Interviewer: A glutamate on a strand of the target, a TonB C-terminal domain-containing protein from Betaproteobacteria, sits among an arginine and aromatic rings of our starting antibody Fv.

The target sequence: MVCPTQVKPELPRRALQEGTSGVVRAQARISGGVVKEVTILSGPRVFHAAVRSAMLQYKCVSGADDVIAVQEFEFKIE

The starting Fv: VH: EVQLQQSGAELVKPGASVKLSCTSSGFTFTDYYIQWVKQRPEEGLEWIGRINPSYGSTKYDPKFQGKATITVDTSSNTAYLQLNSLTSEDTALYYCTRGSKFLTFVSAYWGQGTLVTVSA VL: DIQMTQSPASLSASVGETVTITCRASGNIITLLSWFQQKQGKSPQLLVYSASNLADGVPSRFSGSGSGTQYSLKINSLQPEDFGTYYCQHSLDLPLTFGGGTKLEIK

A model of the two together, with the target as the first chain:
Amino acid sequence: MVCPTQVKPELPRRALQEGTSGVVRAQARISGGVVKEVTILSGPRVFHAAVRSAMLQYKCVSGADDVIAVQEFEFKIE
Amino acid sequence: EVQLQQSGAELVKPGASVKLSCTSSGFTFTDYYIQWVKQRPEEGLEWIGRINPSYGSTKYDPKFQGKATITVDTSSNTAYLQLNSLTSEDTALYYCTRGSKFLTFVSAYWGQGTLVTVSA
Amino acid sequence: DIQMTQSPASLSASVGETVTITCRASGNIITLLSWFQQKQGKSPQLLVYSASNLADGVPSRFSGSGSGTQYSLKINSLQPEDFGTYYCQHSLDLPLTFGGGTKLEIK
């Protein structure tokens, strides 16, 4: 497990109000066990801040080399 | 211990359908994608599609749209691959894999494979 | 869709030799590439993820490298257990395509 501690993104109030669902793909650069940079690759803008905020709080395995990881976050309003 | 246990070999006639199963243990089923991969002799590996067990949402390689249907039963930690309108081209070994949601679909764990033979 | 071109299709080598297998992607895959080993009659096993990170339990004689569209798997000091078929796979976006495979045979 590259990041044993992960934070679940909060569902934004605007997405709840509008009934917006979607998938966000985000890239993390991990260095020294910490997510240093998050780049949103695709997905509805309403979720971008929540995804970025969650990923920056991850606690990851510290290694000699940086790791590039892409994660999908599926948001579904039911 | 992570395990993906697949159903046994199938011998089927052209035009029929078949439904393969993949039962997971040793991890939280809804935390990962379940993916299916086809391997024909001399043709290599082909990714078929994946399912998110949390929502039942699927994505497929366009080559398999209409041919393959992936479903899950979360109460039994089981994913299914249904193949329709079978032809000799569908004779292959079919693997299920556990796809990471974090390292986007990286398949560290594979089932043992299910052989499907389509024969008149 | 991203296509993976893997070379060579087959390779014959002796125990103790060093070999290199390559994959070329049809577009930039930003190091999102995995390498798998498949021995005869067995399921594929992950060797490398994110281009250069060894999966757990993989011997250090394996190394992955590359960026952009060009990626390589290097096997130093081949051992008898290293013979089999090797596949690359990108994970940039769906569908996840594999390279055509490289069959590594003992001479």

How do they meet?

Designer: All structures and outcomes here are computed, not measured, so real binding may differ. Binder residues carry HC or LC for heavy or light chain, target residues have no prefix, and numbering is sequential along each chain.

That glutamate, E72, forms a salt bridge with HC R50. Heavy CDR2 also meets E74, heavy CDR3 pairs with the strand around V70, and the light chain reaches R25 and I68. This design is our reference until another surpasses it.

Interviewer: The first trial is LC S50→K + LC L92→Q. The serine hydrogen-bonds to the I68 backbone, and the leucine's backbone to R25. What happens?

Designer: A predicted loss. Both bonds disappear, and the new residues only graze their partners. Lysine is probably too long to replace serine's close approach, though either substitution could be responsible.

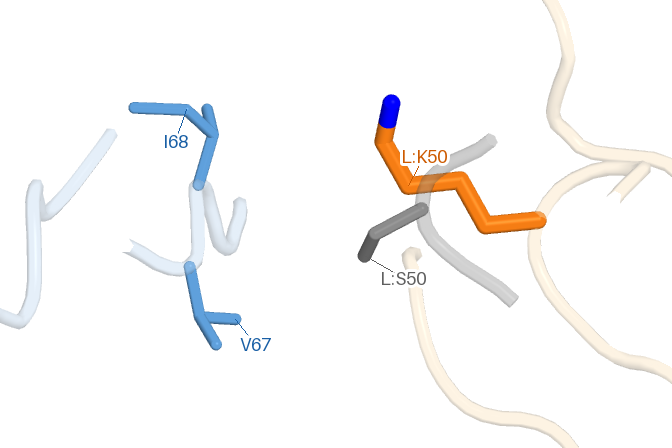
LC S50→K beside V67 and I68, with the old side chain gray, the new one orange and target residues blue. Throughout, dashed lines are the polar contacts of just the one model drawn; some don't hold up in repeat predictions, and the text doesn't count them.

Interviewer: What about HC F105→L + LC L32→V? The originals rest against E72 and V70, respectively.

Designer: The two designs are about level by the score, so the reference stays. HC L105 loses steady contact, LC V32 only brushes V70, and the pose shifts. New contacts, including a backbone bond from HC L103 to V70, may compensate.

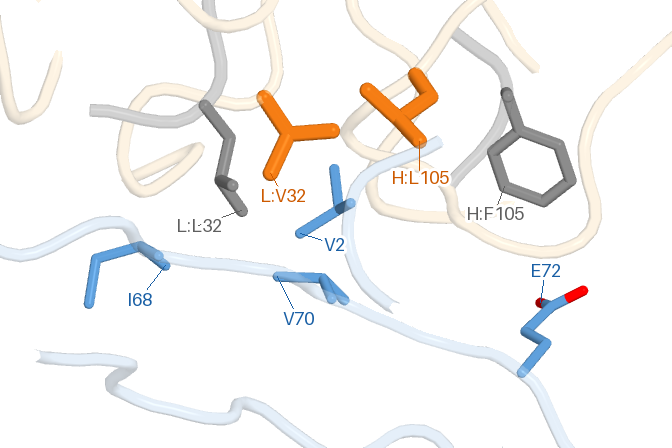
LC L32→V + HC F105→L with V2, I68, V70 and E72.

Interviewer: Next is HC S100→G + LC N53→Y. The serine has no stable target contact, and the asparagine skims V67.

Designer: A large predicted gain, and this becomes the reference. LC Y53 lies against V67, plausibly covering a hydrophobic surface better than asparagine can. HC G100 has no steady contact, but its loop's hydrogen bonds rearrange: the HC K101 backbone moves from E72 to Q71, and HC T104 gains the E72 backbone. Glycine may let the loop settle, but I cannot separate its share from tyrosine's.

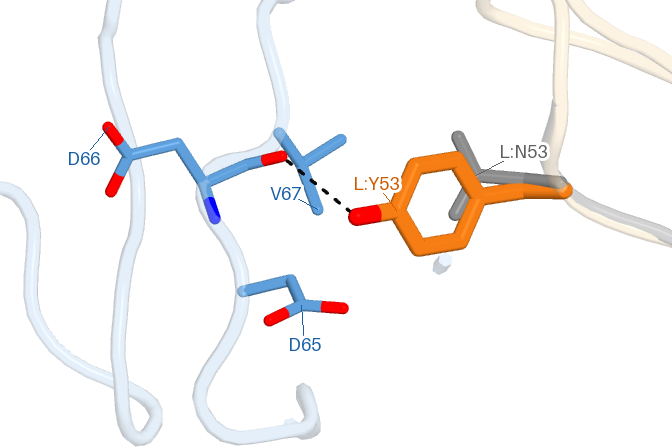
LC N53→Y beside D65, D66 and V67.

Interviewer: In this reference, LC L32 sits against I68, A69 and V70, while framework residue LC Y49 touches M1 and hydrogen-bonds to its backbone. How does LC L32→Y + LC Y49→F fare?

Designer: It is far inferior by the score. LC Y32 bonds to Q27 but leaves A69, and LC F49, lacking the hydroxyl, lets go of M1. The new bond apparently cannot repay those losses.

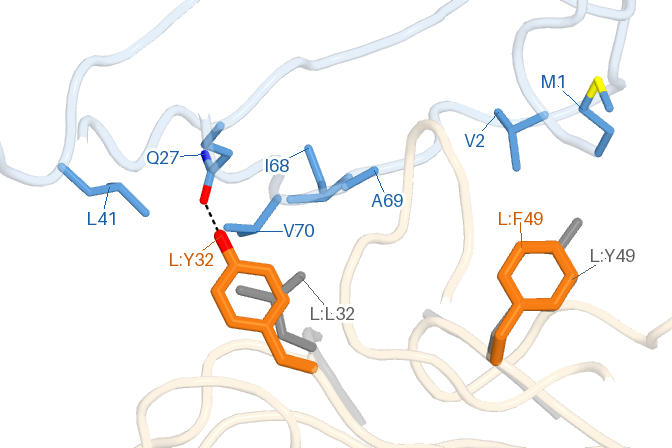
LC L32→Y + LC Y49→F with M1, Q27, I68, A69 and V70.

Interviewer: And HC Y33→D + HC F102→M? The tyrosine hydrogen-bonds to E72, and the phenylalanine nestles among C3, A28, I30, Y58, A69 and Q71.

Designer: The predicted loss is large. Aspartate puts a negative charge beside E72, where repulsion is likely. Methionine reaches M55 but gives up A28, I30 and Q71, suggesting that a flexible chain fills this mostly hydrophobic pocket less well than a ring.

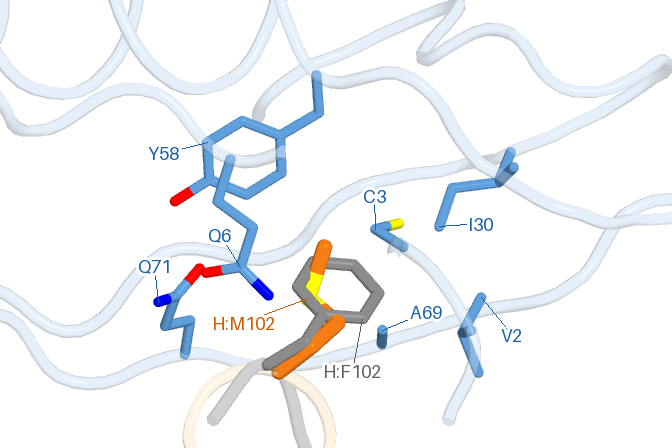
HC F102→M among C3, I30, Y58, A69 and Q71.

Interviewer: HC N52→K + HC F105→K puts lysines where asparagine bonds to E74 and phenylalanine leans on E72. What follows?

Designer: A large predicted loss, with no reliable placement of the antibody and so no contacts to interpret. Opposite charges may be insufficient when the side chain's shape does not fit.

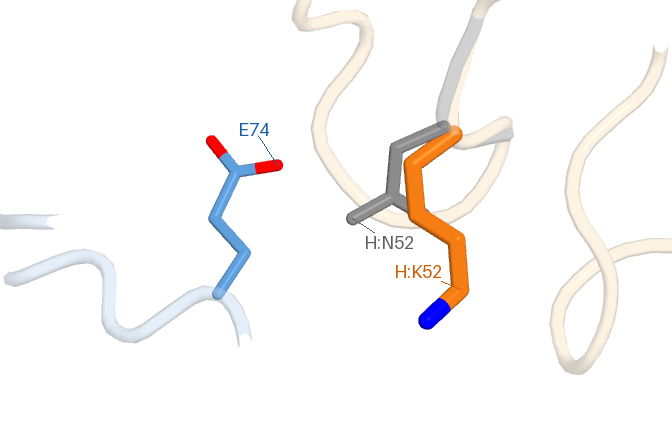
HC N52→K near E74, with the variant laid onto the reference pose.

Interviewer: Consider HC K101→Q + LC I30→L. The lysine bonds to Q71 through its backbone, and the isoleucine lightly touches Q27 and I68.

Designer: By the score, it is far inferior. Yet the backbone bond and the light touches persist, so the contacts do not explain it.

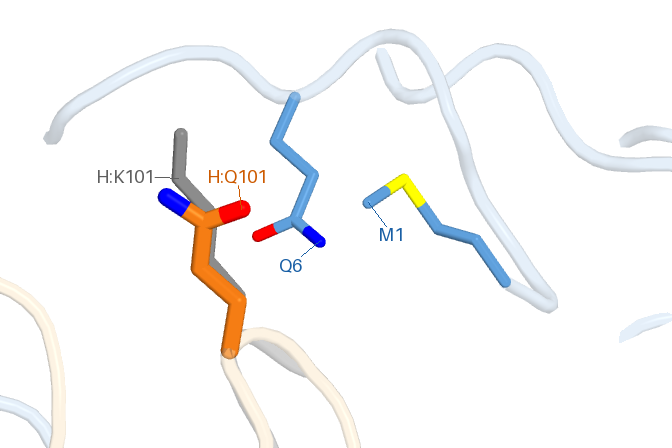
HC K101→Q with M1 and Q6.

Interviewer: What of HC N52→W + LC D93→E? The asparagine bonds to E74, and the aspartate forms a salt bridge with R25.

Designer: This brings a large predicted loss, and the binding arrangement is uncertain. Tryptophan may crowd a small polar site, or glutamate's extra length may misplace the charge.

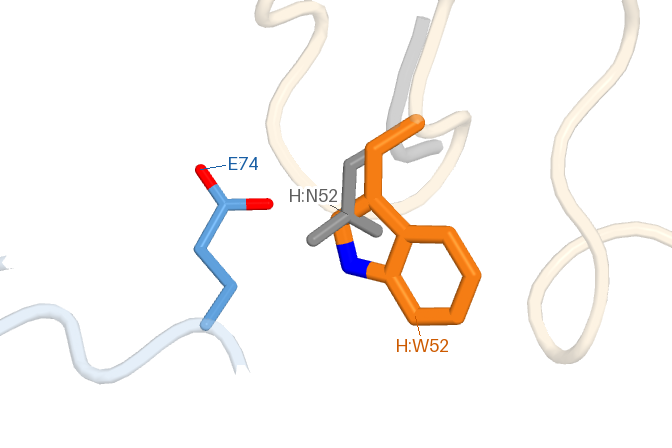
HC N52→W beside E74.

Interviewer: HC Y33→N + HC N52→H changes hydrogen-bond partners of E72 and E74, respectively. How does that compare?

Designer: It is far inferior by the score. HC N33 has no lasting contact, and HC H52 bonds to E72 instead of E74. Polarity alone seems insufficient without the reach to meet each glutamate.

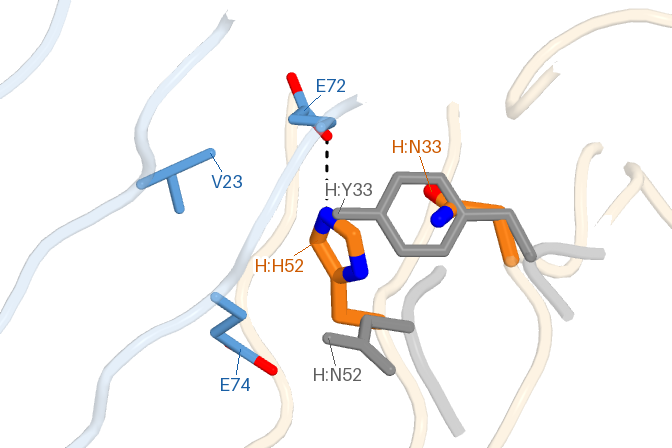
HC N52→H + HC Y33→N with V23, E72 and E74.

Interviewer: Then comes HC Y55→S + LC L92→S. The tyrosine lies across E74 and K76, and the leucine's backbone bonds to R25.

Designer: A large predicted loss. LC S92 keeps that backbone bond, while HC S55 trades the ring's packing for a hydrogen bond to E74. I suspect that covering those long target side chains matters more than the added bond.

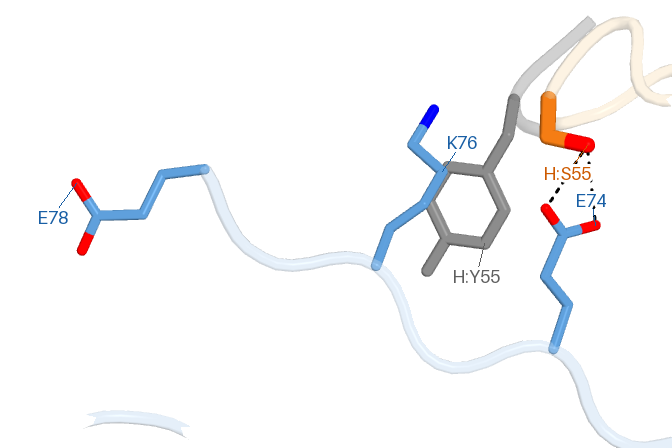
HC Y55→S with E74, K76 and E78.

Interviewer: How about LC I30→L + LC L32→F? The first position grazes Q27 and I68, and the second covers I68 through V70.

Designer: The variant is far inferior by the score. LC L30 loses steady contact, and LC F32 exchanges A69 for Q27, as tyrosine does. A ring may sit poorly on this stretch of strand, although neither ring is tested alone.

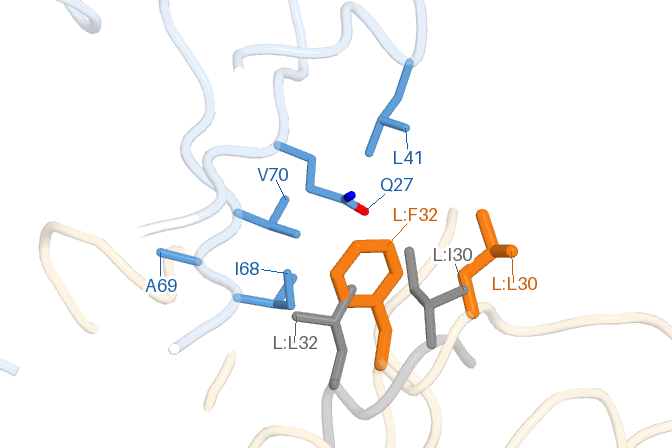
LC L32→F + LC I30→L with Q27, I68, A69 and V70.

Interviewer: HC S57→I + LC D93→F replaces a serine bonded to E74 and the aspartate paired with R25. The result?

Designer: A large predicted loss, without a trustworthy pose. Neither hydrophobic side chain can supply the original polar interaction, which probably leaves target charges less well satisfied.

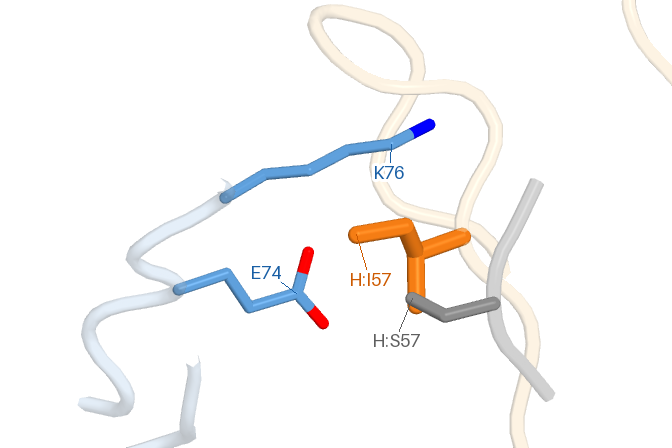
HC S57→I near E74 and K76.

Interviewer: And LC T31→I + LC D93→T? The original threonine just reaches I68, and the aspartate has its R25 salt bridge.

Designer: The score puts it far below the reference. LC I31 settles against I68 and the LC S91 backbone bonds to R25, but LC T93 hardly meets that arginine. Losing the charge pair is the likeliest cost.

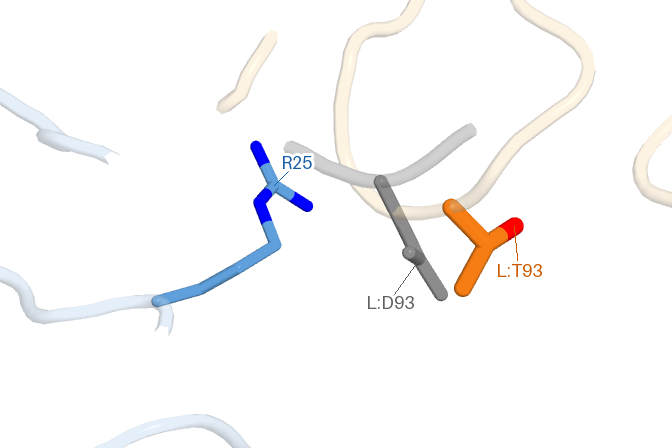
LC D93→T beside R25.

Interviewer: Take LC I30→L + LC L94→M. The isoleucine brushes Q27 and I68, while LC L94 has no consistent partner.

Designer: A predicted loss. LC L30 keeps its faint contacts, LC M94 skims E72, and HC T104 stops packing against E72. Methionine may disturb that neighborhood, though every trial containing LC L30 is inferior, so it too is suspect.

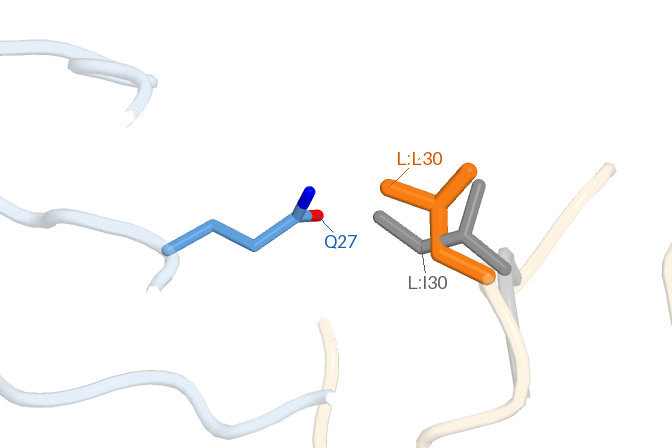
LC I30→L beside Q27.

Interviewer: What does HC Y33→K + HC Y55→K do? The first ring contacts and bonds to E72, and the second covers E74 and K76.

Designer: It gives a large predicted loss and no dependable model of the complex. Lysine complements glutamate's charge, but presumably cannot replace tyrosine's broad, rigid surface.

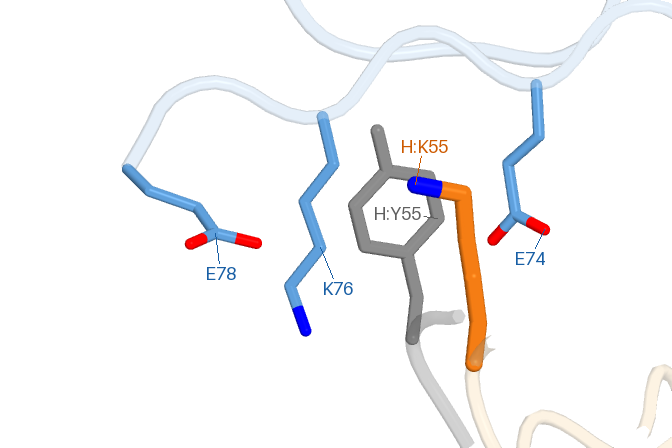
HC Y55→K with E74, K76 and E78.

Interviewer: Now HC L103→F + HC F105→Y, where leucine rests on A69 and phenylalanine on E72.

Designer: It is superior by the score and becomes the reference. HC F103 keeps A69 and extends to M1 and V67, while HC Y105 stays against E72 and adds a hydrogen bond to it. Either may help, since each preserves an existing contact and adds chemistry suited to its neighbors.

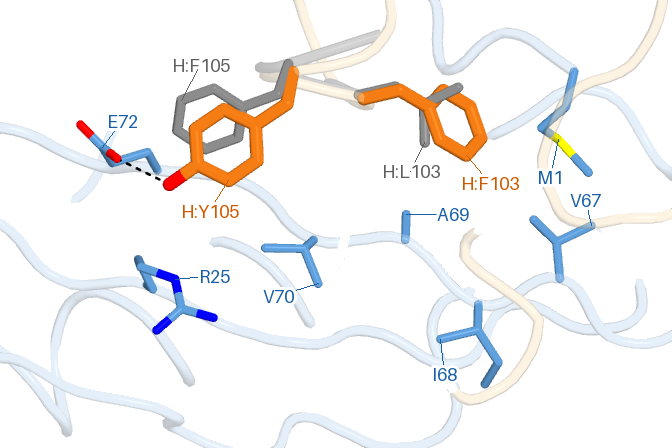
HC L103→F + HC F105→Y with M1, V67, A69 and E72.

Interviewer: From there, what about LC L32→I + LC Y53→F? The leucine covers I68 through V70, and the tyrosine lies on V67 and bonds to the D65 backbone.

Designer: There is essentially no predicted change, so the reference stands. Isoleucine keeps the same contacts, and phenylalanine keeps V67 without the D65 bond. That suggests the ring matters more there than its hydroxyl.

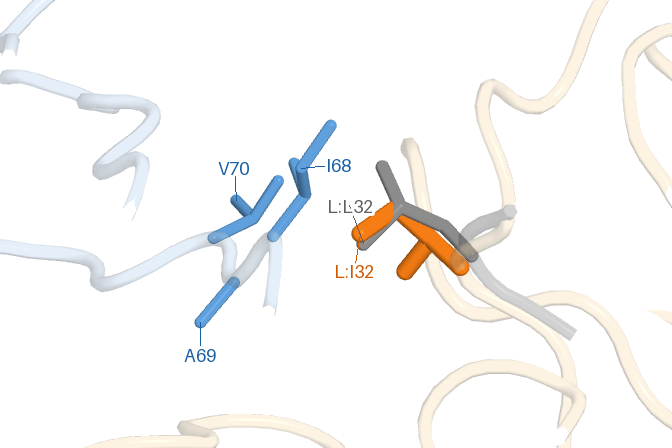
LC L32→I with I68, A69 and V70.

Interviewer: Which design is best overall?

Designer: The one carrying HC S100→G + HC L103→F + HC F105→Y + LC N53→Y. It is far superior to the start by the score, and its interface is predicted with confidence.

Its sequence: VH: EVQLQQSGAELVKPGASVKLSCTSSGFTFTDYYIQWVKQRPEEGLEWIGRINPSYGSTKYDPKFQGKATITVDTSSNTAYLQLNSLTSEDTALYYCTRGGKFFTYVSAYWGQGTLVTVSA VL: DIQMTQSPASLSASVGETVTITCRASGNIITLLSWFQQKQGKSPQLLVYSASYLADGVPSRFSGSGSGTQYSLKINSLQPEDFGTYYCQHSLDLPLTFGGGTKLEIK

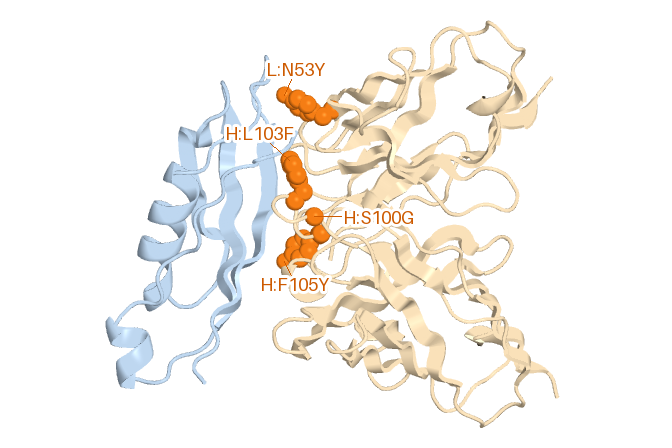
The final complex, with the target pale blue, the binder pale orange and side chains that differ from the start as orange spheres.

Interviewer: So what does this target want from a binder?

Designer: Substitutions come in pairs here, so individual preferences are inferences. The predictions favor a heavy CDR3 that pairs with the target strand through HC T104, with hydrophobic rings at HC 102 for the pocket by Y58 and at HC 103 and LC 53 around V67. They favor an aliphatic side chain at LC 32, and glycine at HC 100 may help the loop fit.

For the charged surface, they favor HC Y33, HC R50 and HC Y105 around E72, small polar HC N52 and HC S57 at E74 with the HC Y55 ring alongside, and LC D93 opposite R25. Hydroxyls at LC 49 and LC 50 suit the exposed target backbone.

They disfavor an acid next to E72, lysines replacing the glutamates' fitted partners, bulk at HC 52, rings at LC 32, leucine at LC 30 and giving up the R25 salt bridge.